# Mutating a minibinder against an ASCH domain-containing protein from Bacillales

Target sequence: MLAHLVITGKKTATCSLYKLYALDGEALPEVGQLDVVLDSTDSPVAIIKNKSVEIKKMNEVDESFAIAEGEGDCSYQYWWDEHVKFFSNIVKEYDETFTTDDLLVCERFEVVYPK

Starting sequence of the 94-residue binder: MKEEKQLKILEEIAEELKKYFKEKGLKGLKKGEFEALLNFFNGEPNKISIRADGFSDETKEKIAQIVVKVLKERFGFKKIEYYIKPRYLAVFFE

In silico complex, binder last:
């Protein structure tokens, strides 16, 4: 589960599709913003604080960010393959297409609860 | 608003929403394994955004009422407005 990666400090970054913010009518994340992380049982397990926000093409994301996402073996290839799959699926809900030239909102964060 | 208070607000809202979801047999929000459920935007006014994918408008209204109740009754906020969108709801307060 990704939530346990956050609690253990292995996952300190996340990304999302930039264009979906406008389609949802939602504001972009901001530095200092607090978010509640839920696990798969809907239990609040952590509160995270945003440390940085960068908007860049998926194909411009570097290995240091993939490591910070903390998923799988933390390799760039694992990060790439999983996120191509994830983004390709999620855009179907919007009747949109995904390519690796699409902009990502790349966030880095720290856990502020539990301490 | 200081971070400590923001944290307390988020904790209390999250616990009340967890109770509501359990009572209704509702799963958490779609694709919510890591994705944040509640986003706090500190500002004037403050904003809490809540993902609500797949919930009916009636359920979204209940969720909004729970958030408003916590903000008003437990934290004393006086000016609270909310808006319901297809995939989320937003609560503005000061």
């Amino acid at each position: 589960m990704l939530a346990h990666l956050v609690i253990t400090g292995k996952k300190t970054a996340t990304c999302s599709l930039y264009k979906l913010y406008a389609l949802d009518g939602e504001a972009l994340p901001e530095v200092g913003q607090l978010d509640v992380v839920l696990d798969s049982t809907d239990s609040p397990v952590a509160i995270i604080k945003n440390k940085s926000v960068e908007i860049k093409k998926m194909n411009e994301v570097d290995e240091s960010f993939a490591i910070a996402e903390g998923e799988g073996d933390c390799s760039y290839q694992y990060w790439w393959d999983e996120h191509v799959k994830f983004f390709s699926n999620i855009v179907k809900e919007y009747d949109e297409t995904f390519t690796t030239d699409d902009l990502l909102v790349c966030e880095r964060f720290e856990v502020v609860y539990p301490k | 608003m200081k971070e400590e208070k923001q944290l307390k607000i988020l904790e209390e809202i999250a616990e009340e929403l967890k109770k509501y979801f359990k009572e209704k047999g509702l799963k958490g929000l779609k694709k919510g394994e890591f994705e944040a459920l509640l986003n706090f935007f500190n500002g004037e006014p403050n904003k809490i955004s809540i993902r609500a994918d797949g919930f009916s408008d009636e359920t979204k209204e209940k969720i909004a009422q729970i958030v408003v109740k916590v903000l008003k009754e437990r934290f004393g906020f006086k000016k609270i407005e909310y808006y319901i969108k297809p995939r989320y709801l937003a609560v503005f307060f000061e």

All structures here are computed, and each verdict on binding is a prediction from a modeled interface, not a measurement.

## Design 1: L7I

L7I makes a better predicted binder than the starting design and becomes the baseline. In the binder's first helix, leucine lies against target L34 and I47. Isoleucine keeps I47 but exchanges L34 for Y113. The side chain is still hydrophobic and the same size, so its branching probably suits this patch better, even though a few contacts fade elsewhere.

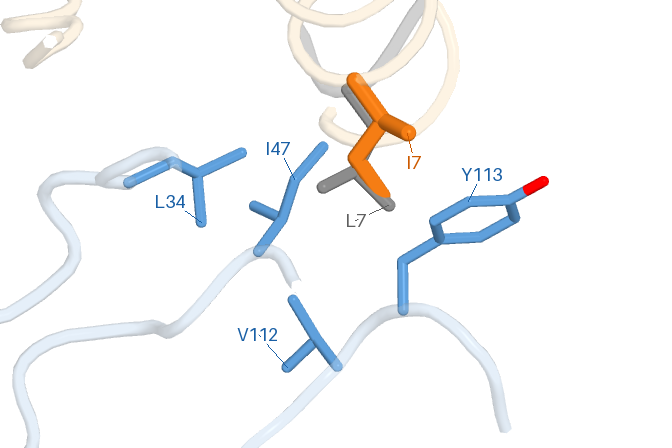
L7I beside target L34, I47, V112 and Y113, with the old side chain in gray, the new one in orange and target residues in blue. Dashes in these pictures mark polar contacts in a single prediction; only those that persist from model to model count as bonds in the text.

## Design 2: E3Q+A14K+E35Q

E3Q+A14K+E35Q comes out far behind in the prediction and is discarded. In the baseline, binder E3 forms a salt bridge with target K49, A14 rests against target P44, and E35 only grazes the target. The variant cannot be placed reliably, so its contacts are unknown. Losing the charge pair or crowding P44 with lysine could hurt, but neither effect is isolated.

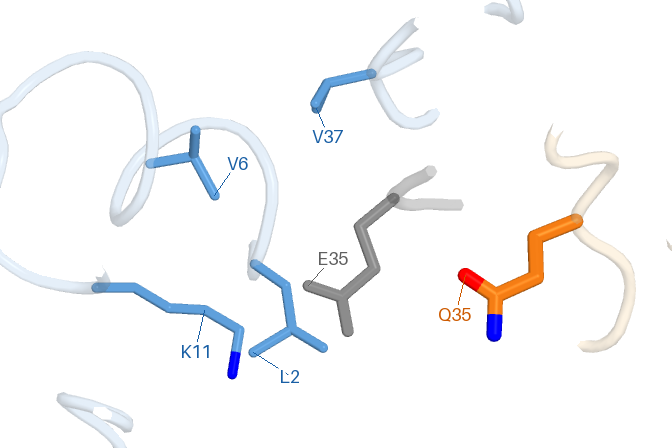
E35Q near target L2, V6, K11 and V37, with the variant laid onto the earlier design's pose.

## Design 3: N39Y

N39Y is predicted to be damaging, and the baseline stands. Asparagine, in the binder's first strand, hydrogen-bonds to target D35, whereas tyrosine merely leans against it. A bulky ring may be a poor fit beside this carboxylate.

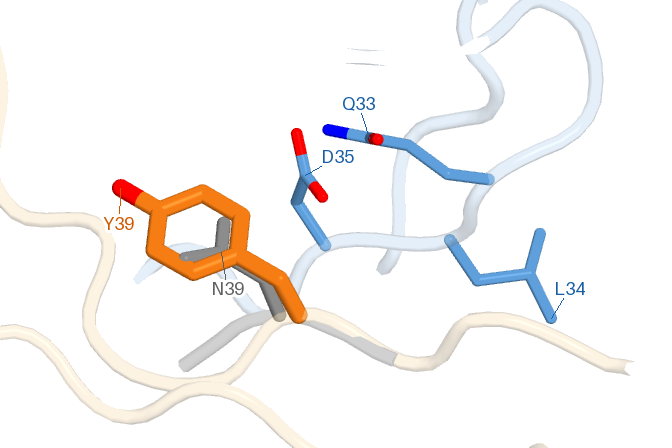
N39Y with target Q33, L34 and D35.

## Design 4: E35I

The prediction hardly moves with E35I, which is not kept. Glutamate at this first-strand position only brushes target V36, V37 and L38. Isoleucine, a good strand former, makes a backbone hydrogen bond with target L38, and binder S49 regains a bond to target E26. Neither addition brings a net predicted benefit.

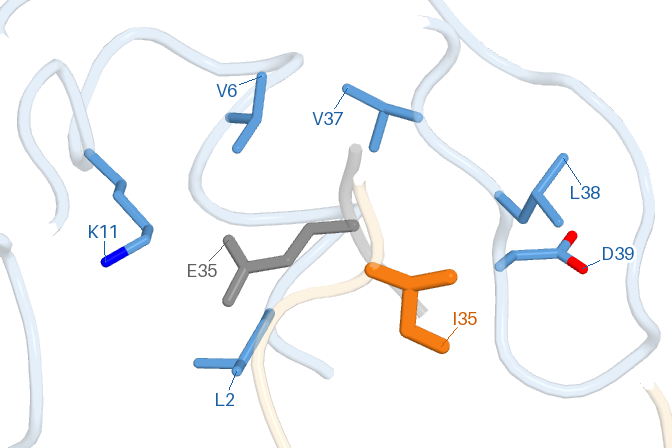
E35I with target K11, V37, L38 and D39.

## Design 5: E3K+E11A+L37I+L38S

E3K+E11A+L37I+L38S is a much poorer predicted binder and is dropped. In the helix, K3 trades the salt bridge with target K49 for a bond to the backbone of target G32, and A11 loses the hydrogen bond to target Y113.

In the strand, I37 makes a backbone bond with target V36, but S38 gives up leucine's backbone bond and side-chain contact with that valine. Binder N39 also replaces F40 as the backbone partner of target L34. This suggests disturbed strand pairing, though no single mutation can be blamed.

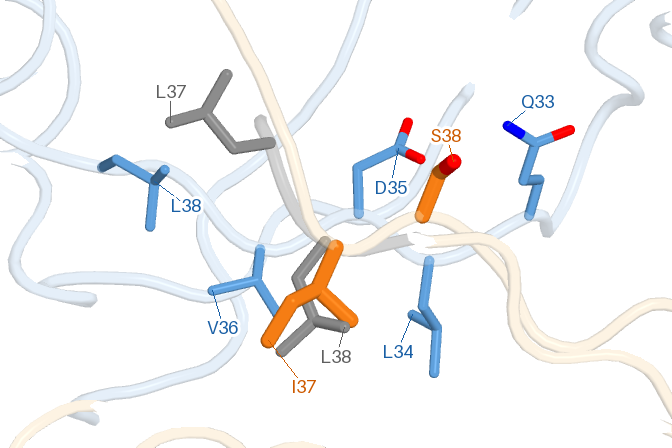
L38S and L37I with target L34, D35, V36 and L38.

## Design 6: E35G

E35G comes out ahead in the prediction and joins the baseline. Like glutamate, glycine makes only marginal contact with target V36, V37 and L38. The gains lie in the preceding binder loop, where K30 forms a salt bridge with target E93 and F34 reaches target V6. Since isoleucine here changed little, removing the charge seems insufficient. Glycine's small size or flexibility may let the loop settle.

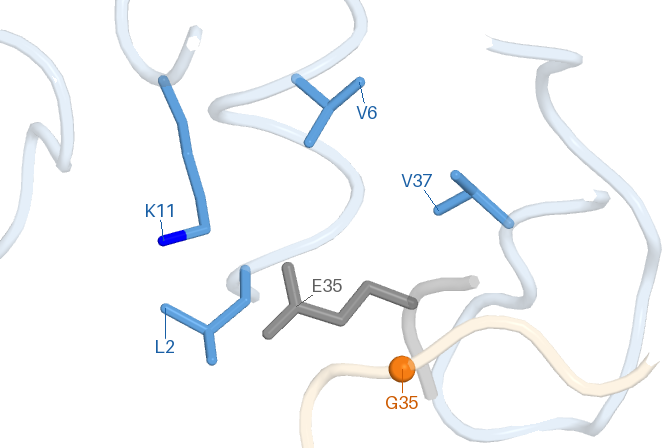
E35G near target L2, V6, K11 and V37.

## Design 7: I7H+E15A+F34N+R87K

I7H+E15A+F34N+R87K is predicted to be highly damaging and is set aside. In the helix, H7 keeps target I47 but swaps Y113 for V112, and A15 loses glutamate's contact with target P44. In the loops, N34 abandons the target surface that phenylalanine covered (L2, V6, K11, T14 and V37), while K87 keeps a salt bridge to target E93 but not to D24. These losses plausibly add up, in unknown proportions.

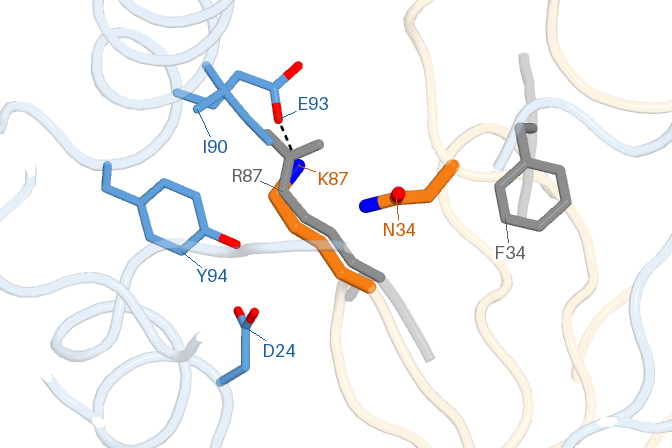
F34N and R87K, with target D24, I90, E93 and Y94 drawn and the old binder laid onto the new pose.

## Design 8: A14N

A14N is tolerated in the prediction but offers no gain, so alanine stays. The helix methyl group rests on target P44, whereas asparagine only skims target V36. Binder E15 and K18 also lose contacts with target P44 and S43, while F34 gains target A3. The contacts do not explain why these losses cost so little.

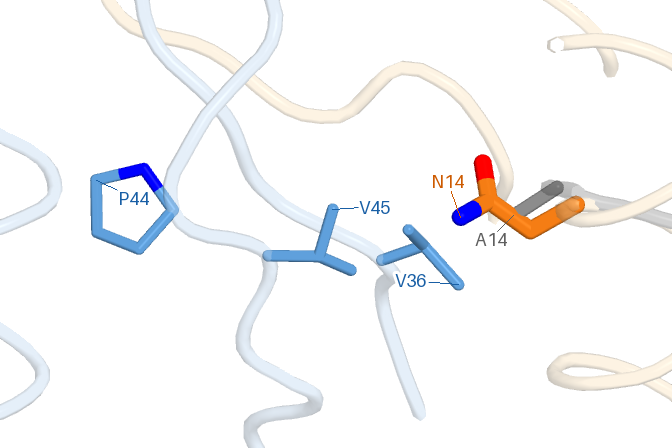
A14N with target V36, P44 and V45.

## Design 9: E3D+K27L+L29I+R87H

E3D+K27L+L29I+R87H falls far behind in the prediction and is not carried forward. D3 preserves the salt bridge with target K49. In the loop after the helix, L27 exchanges a hydrogen bond to the backbone of target S40 for contact with D42, and I29 loses target L38. H87 still touches target D24 but lacks arginine's salt bridges to D24 and E93 and its bond to Y94. Histidine is shorter and mostly uncharged, so it is a plausible culprit, though untested alone.

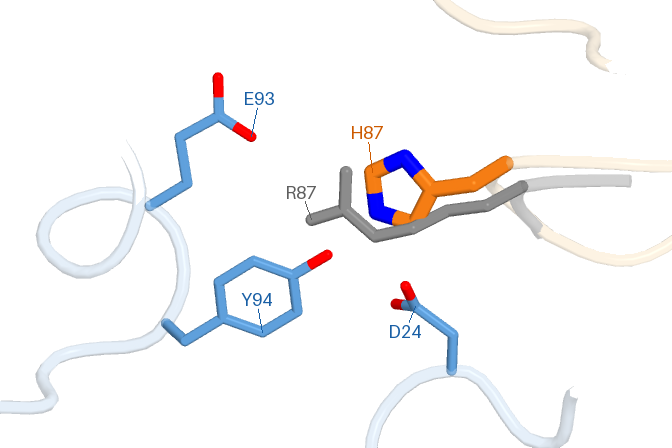
R87H with target D24, E93 and Y94.

## Design 10: L38H

L38H gives a poorer predicted binder, so leucine remains. This strand residue meets target V36 through both a backbone hydrogen bond and its side chain. Histidine bonds to target D35 instead, the pose shifts, and contacts including that of binder F34 with target K11 disappear. The new polar bond apparently cannot replace the pairing with V36.

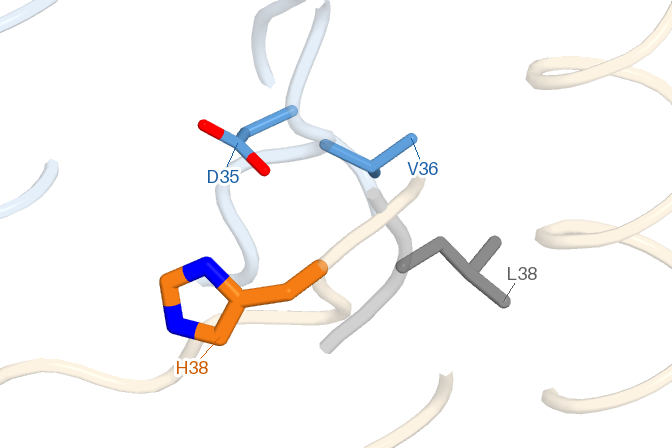
L38H with target D35 and V36.

## Design 11: K30R

K30R leaves predicted binding about level, and the baseline is unchanged. The loop lysine forms a salt bridge with target E93, while arginine finds no lasting partner, and binder E15 loses target P44. That salt bridge therefore seems to contribute little.

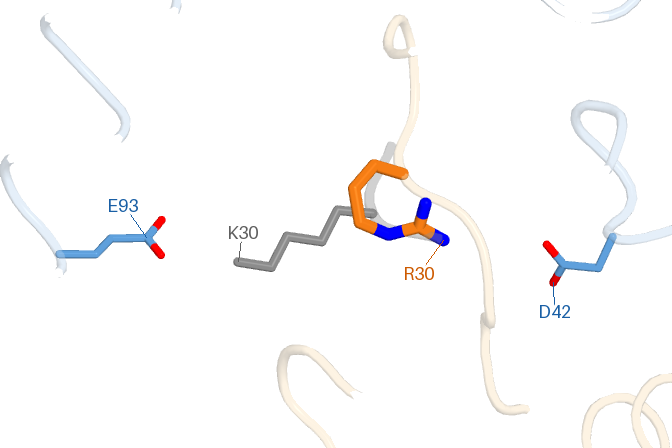
K30R with target D42 and E93.

## Design 12: L10Q

L10Q comes out behind in the prediction and is discarded. From the helix, leucine fits against target L34, V36 and I47. Glutamine keeps the first two and hydrogen-bonds to the backbone of L34, but loses I47, and binder Y88 loses its bond to target G25. Placing an amide among hydrophobic side chains probably costs more than the new bond repays.

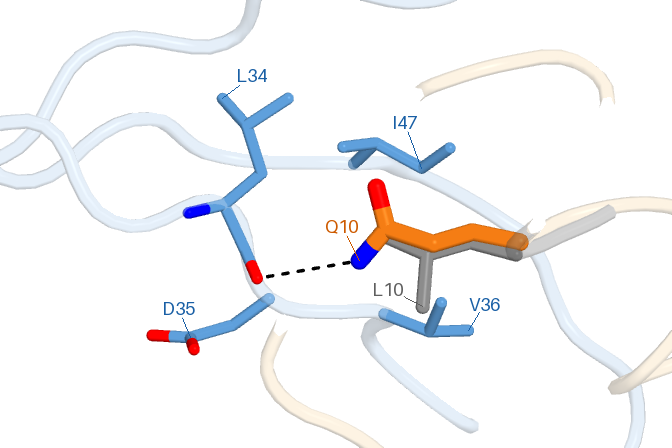
L10Q with target L34, D35, V36 and I47.

## Design 13: L38F

L38F is a far poorer predicted binder and is not kept. Phenylalanine still touches target V36, but the backbone hydrogen bond to it is gone, as is the contact of binder R87 with the side-chain body of target D24. Hydrophobicity alone appears insufficient here, perhaps because the ring keeps the strands from pairing closely.

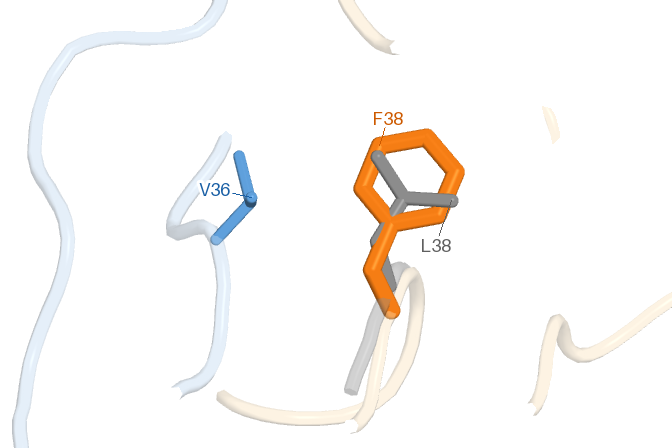
L38F with target V36.

## Design 14: E11G

E11G is predicted to be neutral, and E11 is retained. The helix glutamate lies against target Y113 and hydrogen-bonds to it, while glycine makes no persistent contact. The interaction thus appears dispensable, which makes E11A a less likely cause of the decline in design 5.

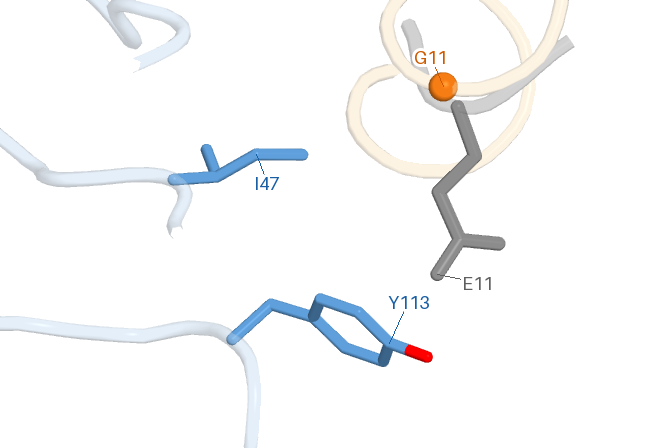
E11G with target I47 and Y113.

## Design 15: Q6V+L29P+F34K+N39A

Q6V+L29P+F34K+N39A is predicted to be advantageous, and all four mutations enter the baseline. V6 keeps glutamine's contact with target L34, now with a wholly nonpolar side chain. P29 releases target L38, and A39 gives up the hydrogen bond to target D35. K34 loses most of phenylalanine's contacts but keeps target T14 and forms a salt bridge with E107. Along the helix, I7 moves to target V112 and A14 to target V45.

Lysine's long chain and charged tip may suit this partly acidic site, although the gain belongs to the whole set. Evidently neither F34 nor N39 is essential in this combination.

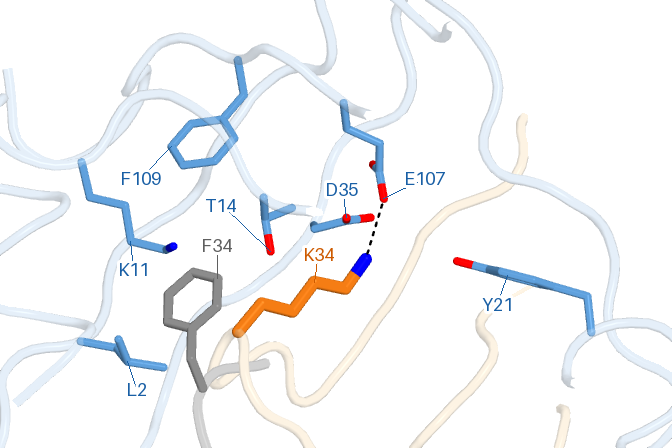
F34K with target K11, T14, D35 and E107.

## Design 16: L37D

L37D makes no appreciable difference to the prediction and is not adopted. Aspartate preserves this strand position's backbone bond with target V36 and its contact with target L38, and adds a hydrogen bond to the L38 backbone. Tolerance of so different a side chain suggests that position 37 works mainly through its main chain.

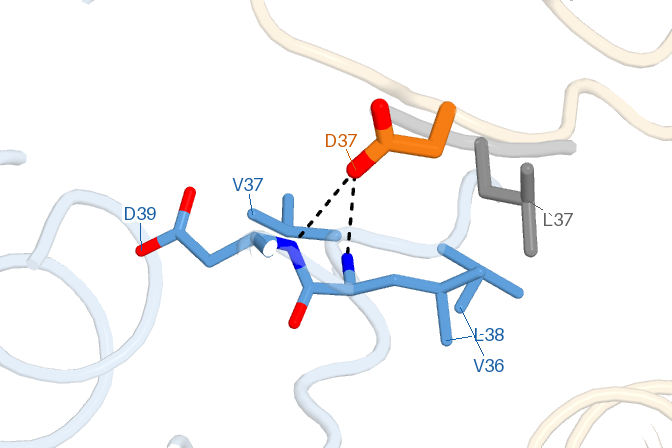
L37D with target V36, V37, L38 and D39.

## Design 17: K18R+G28M+K30R

K18R+G28M+K30R is a better predicted binder and becomes the baseline. In the helix, R18 gives up lysine's contacts with target L38 and T41 and hydrogen-bonds to S43 and the backbone of D42. Loop positions 28 and 30 previously had no stable partners. M28 now lies against target L38 and D42 and bonds to D42 through its backbone. R30 touches target L38, bonds to the D39 backbone and forms a salt bridge with D42.

The pose shifts, returning binder I7 to target I47 and Y113. Arginine suits this acidic target loop, and methionine can cover the adjacent leucine. K30R alone was neutral in design 11, so any benefit from it probably depends on its new surroundings.

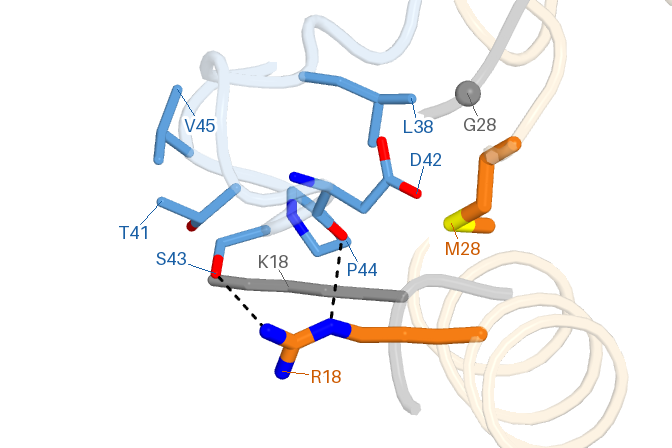
K18R and G28M with target L38, T41, D42 and S43.

## Design 18: L38V

L38V is predicted to be severely damaging, and the baseline stands. Valine loses both the backbone bond and the side-chain contact with target V36, touching target Q33 instead. Binder K27 also loses its bond to target S40, and binder E33 its salt bridge with target K11. Valine generally favors strands, but it may be too short or branch too near the backbone to preserve this pairing.

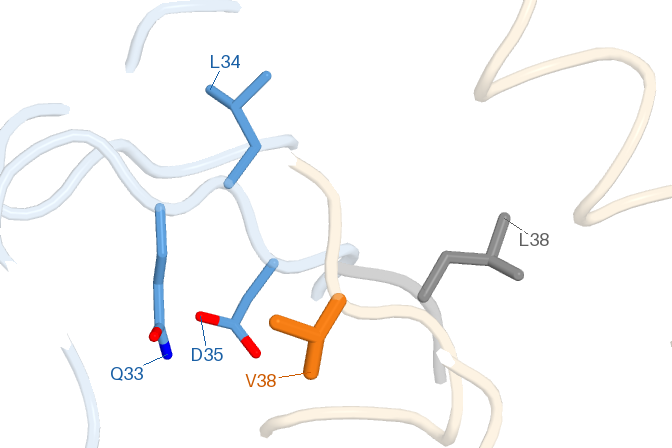
L38V with target Q33, L34 and D35, the old binder laid onto the new pose.

## Design 19: E3W+E11L+K31W+L38Y

E3W+E11L+K31W+L38Y comes out behind in the prediction and is dropped. W3 trades the salt bridge with target K49 for contact with L34 and V112. L11 loses the hydrogen bond to target Y113 but touches it along with P44 and I47. In the loop, W31 leaves target Y21 and E26 for C15, S16, F86 and I90.

Y38 bonds to target E26 and lies against Q33 and D35, but loses V36, as does binder L10. The added hydrophobic contact may fail to offset this, consistent with the other replacements of L38, though the four effects cannot be separated.

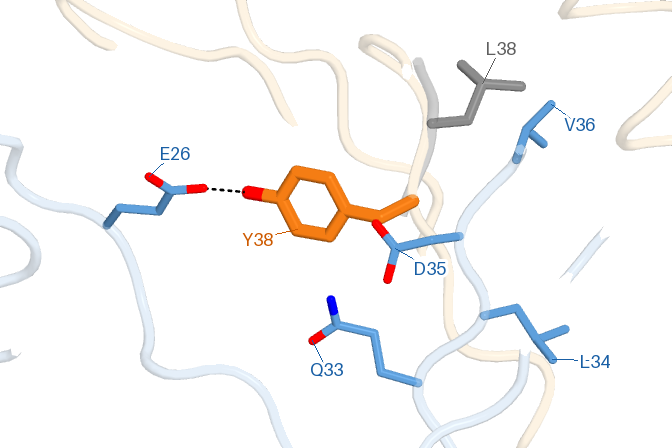
L38Y with target E26, Q33, D35 and V36.

## The best design

Design 17 is the best overall, a far better predicted binder than the start, with a confidently modeled interface. It carries Q6V+L7I+K18R+G28M+L29P+K30R+F34K+E35G+N39A.

Final sequence: MKEEKVIKILEEIAEELRKYFKEKGLKMPRKGEKGALLAFFNGEPNKISIRADGFSDETKEKIAQIVVKVLKERFGFKKIEYYIKPRYLAVFFE

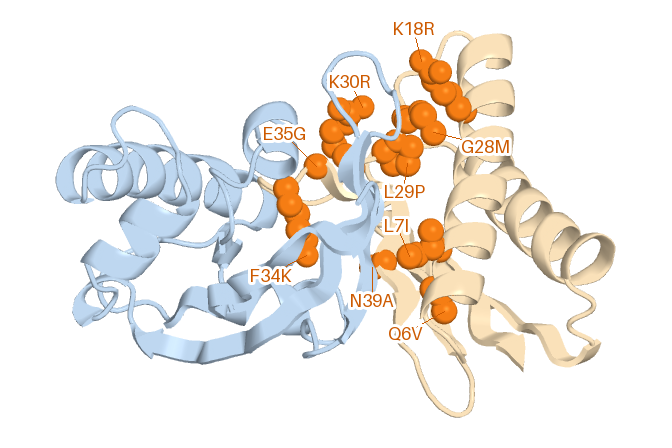
The final complex, with the target in pale blue, the binder in pale orange and side chains that differ from the start as orange spheres.

## What this target wants from a binder

The predictions favor a binder strand that pairs with target L34, V36 and L38, through the backbones of binder F40, L38, L37 and G35. Leucine at binder position 38 is the clearest requirement: histidine, phenylalanine and valine each fare worse alone, and every replacement tried loses the backbone bond with target V36. Position 35 does best as glycine, position 37 accepts aspartate, and position 39 is better kept small.

On the helix, the models favor aliphatic side chains facing target L34, V36, I47 and Y113, particularly I7 and L10. Positions 11 and 14 tolerate some change.

Around this core, the better predicted binders meet the target's acidic residues with long, basic side chains. R18 and R30, helped by M28, engage target D42, while K34 reaches target D35 and E107, and R87 reaches target D24. Binder E3 supplies the opposite charge for target K49. The evidence for these positions comes largely from combined mutations and is less certain.

The predictions argue against glutamine at position 10, tyrosine at 39, and any trade of strand pairing at 38 for a new side-chain contact.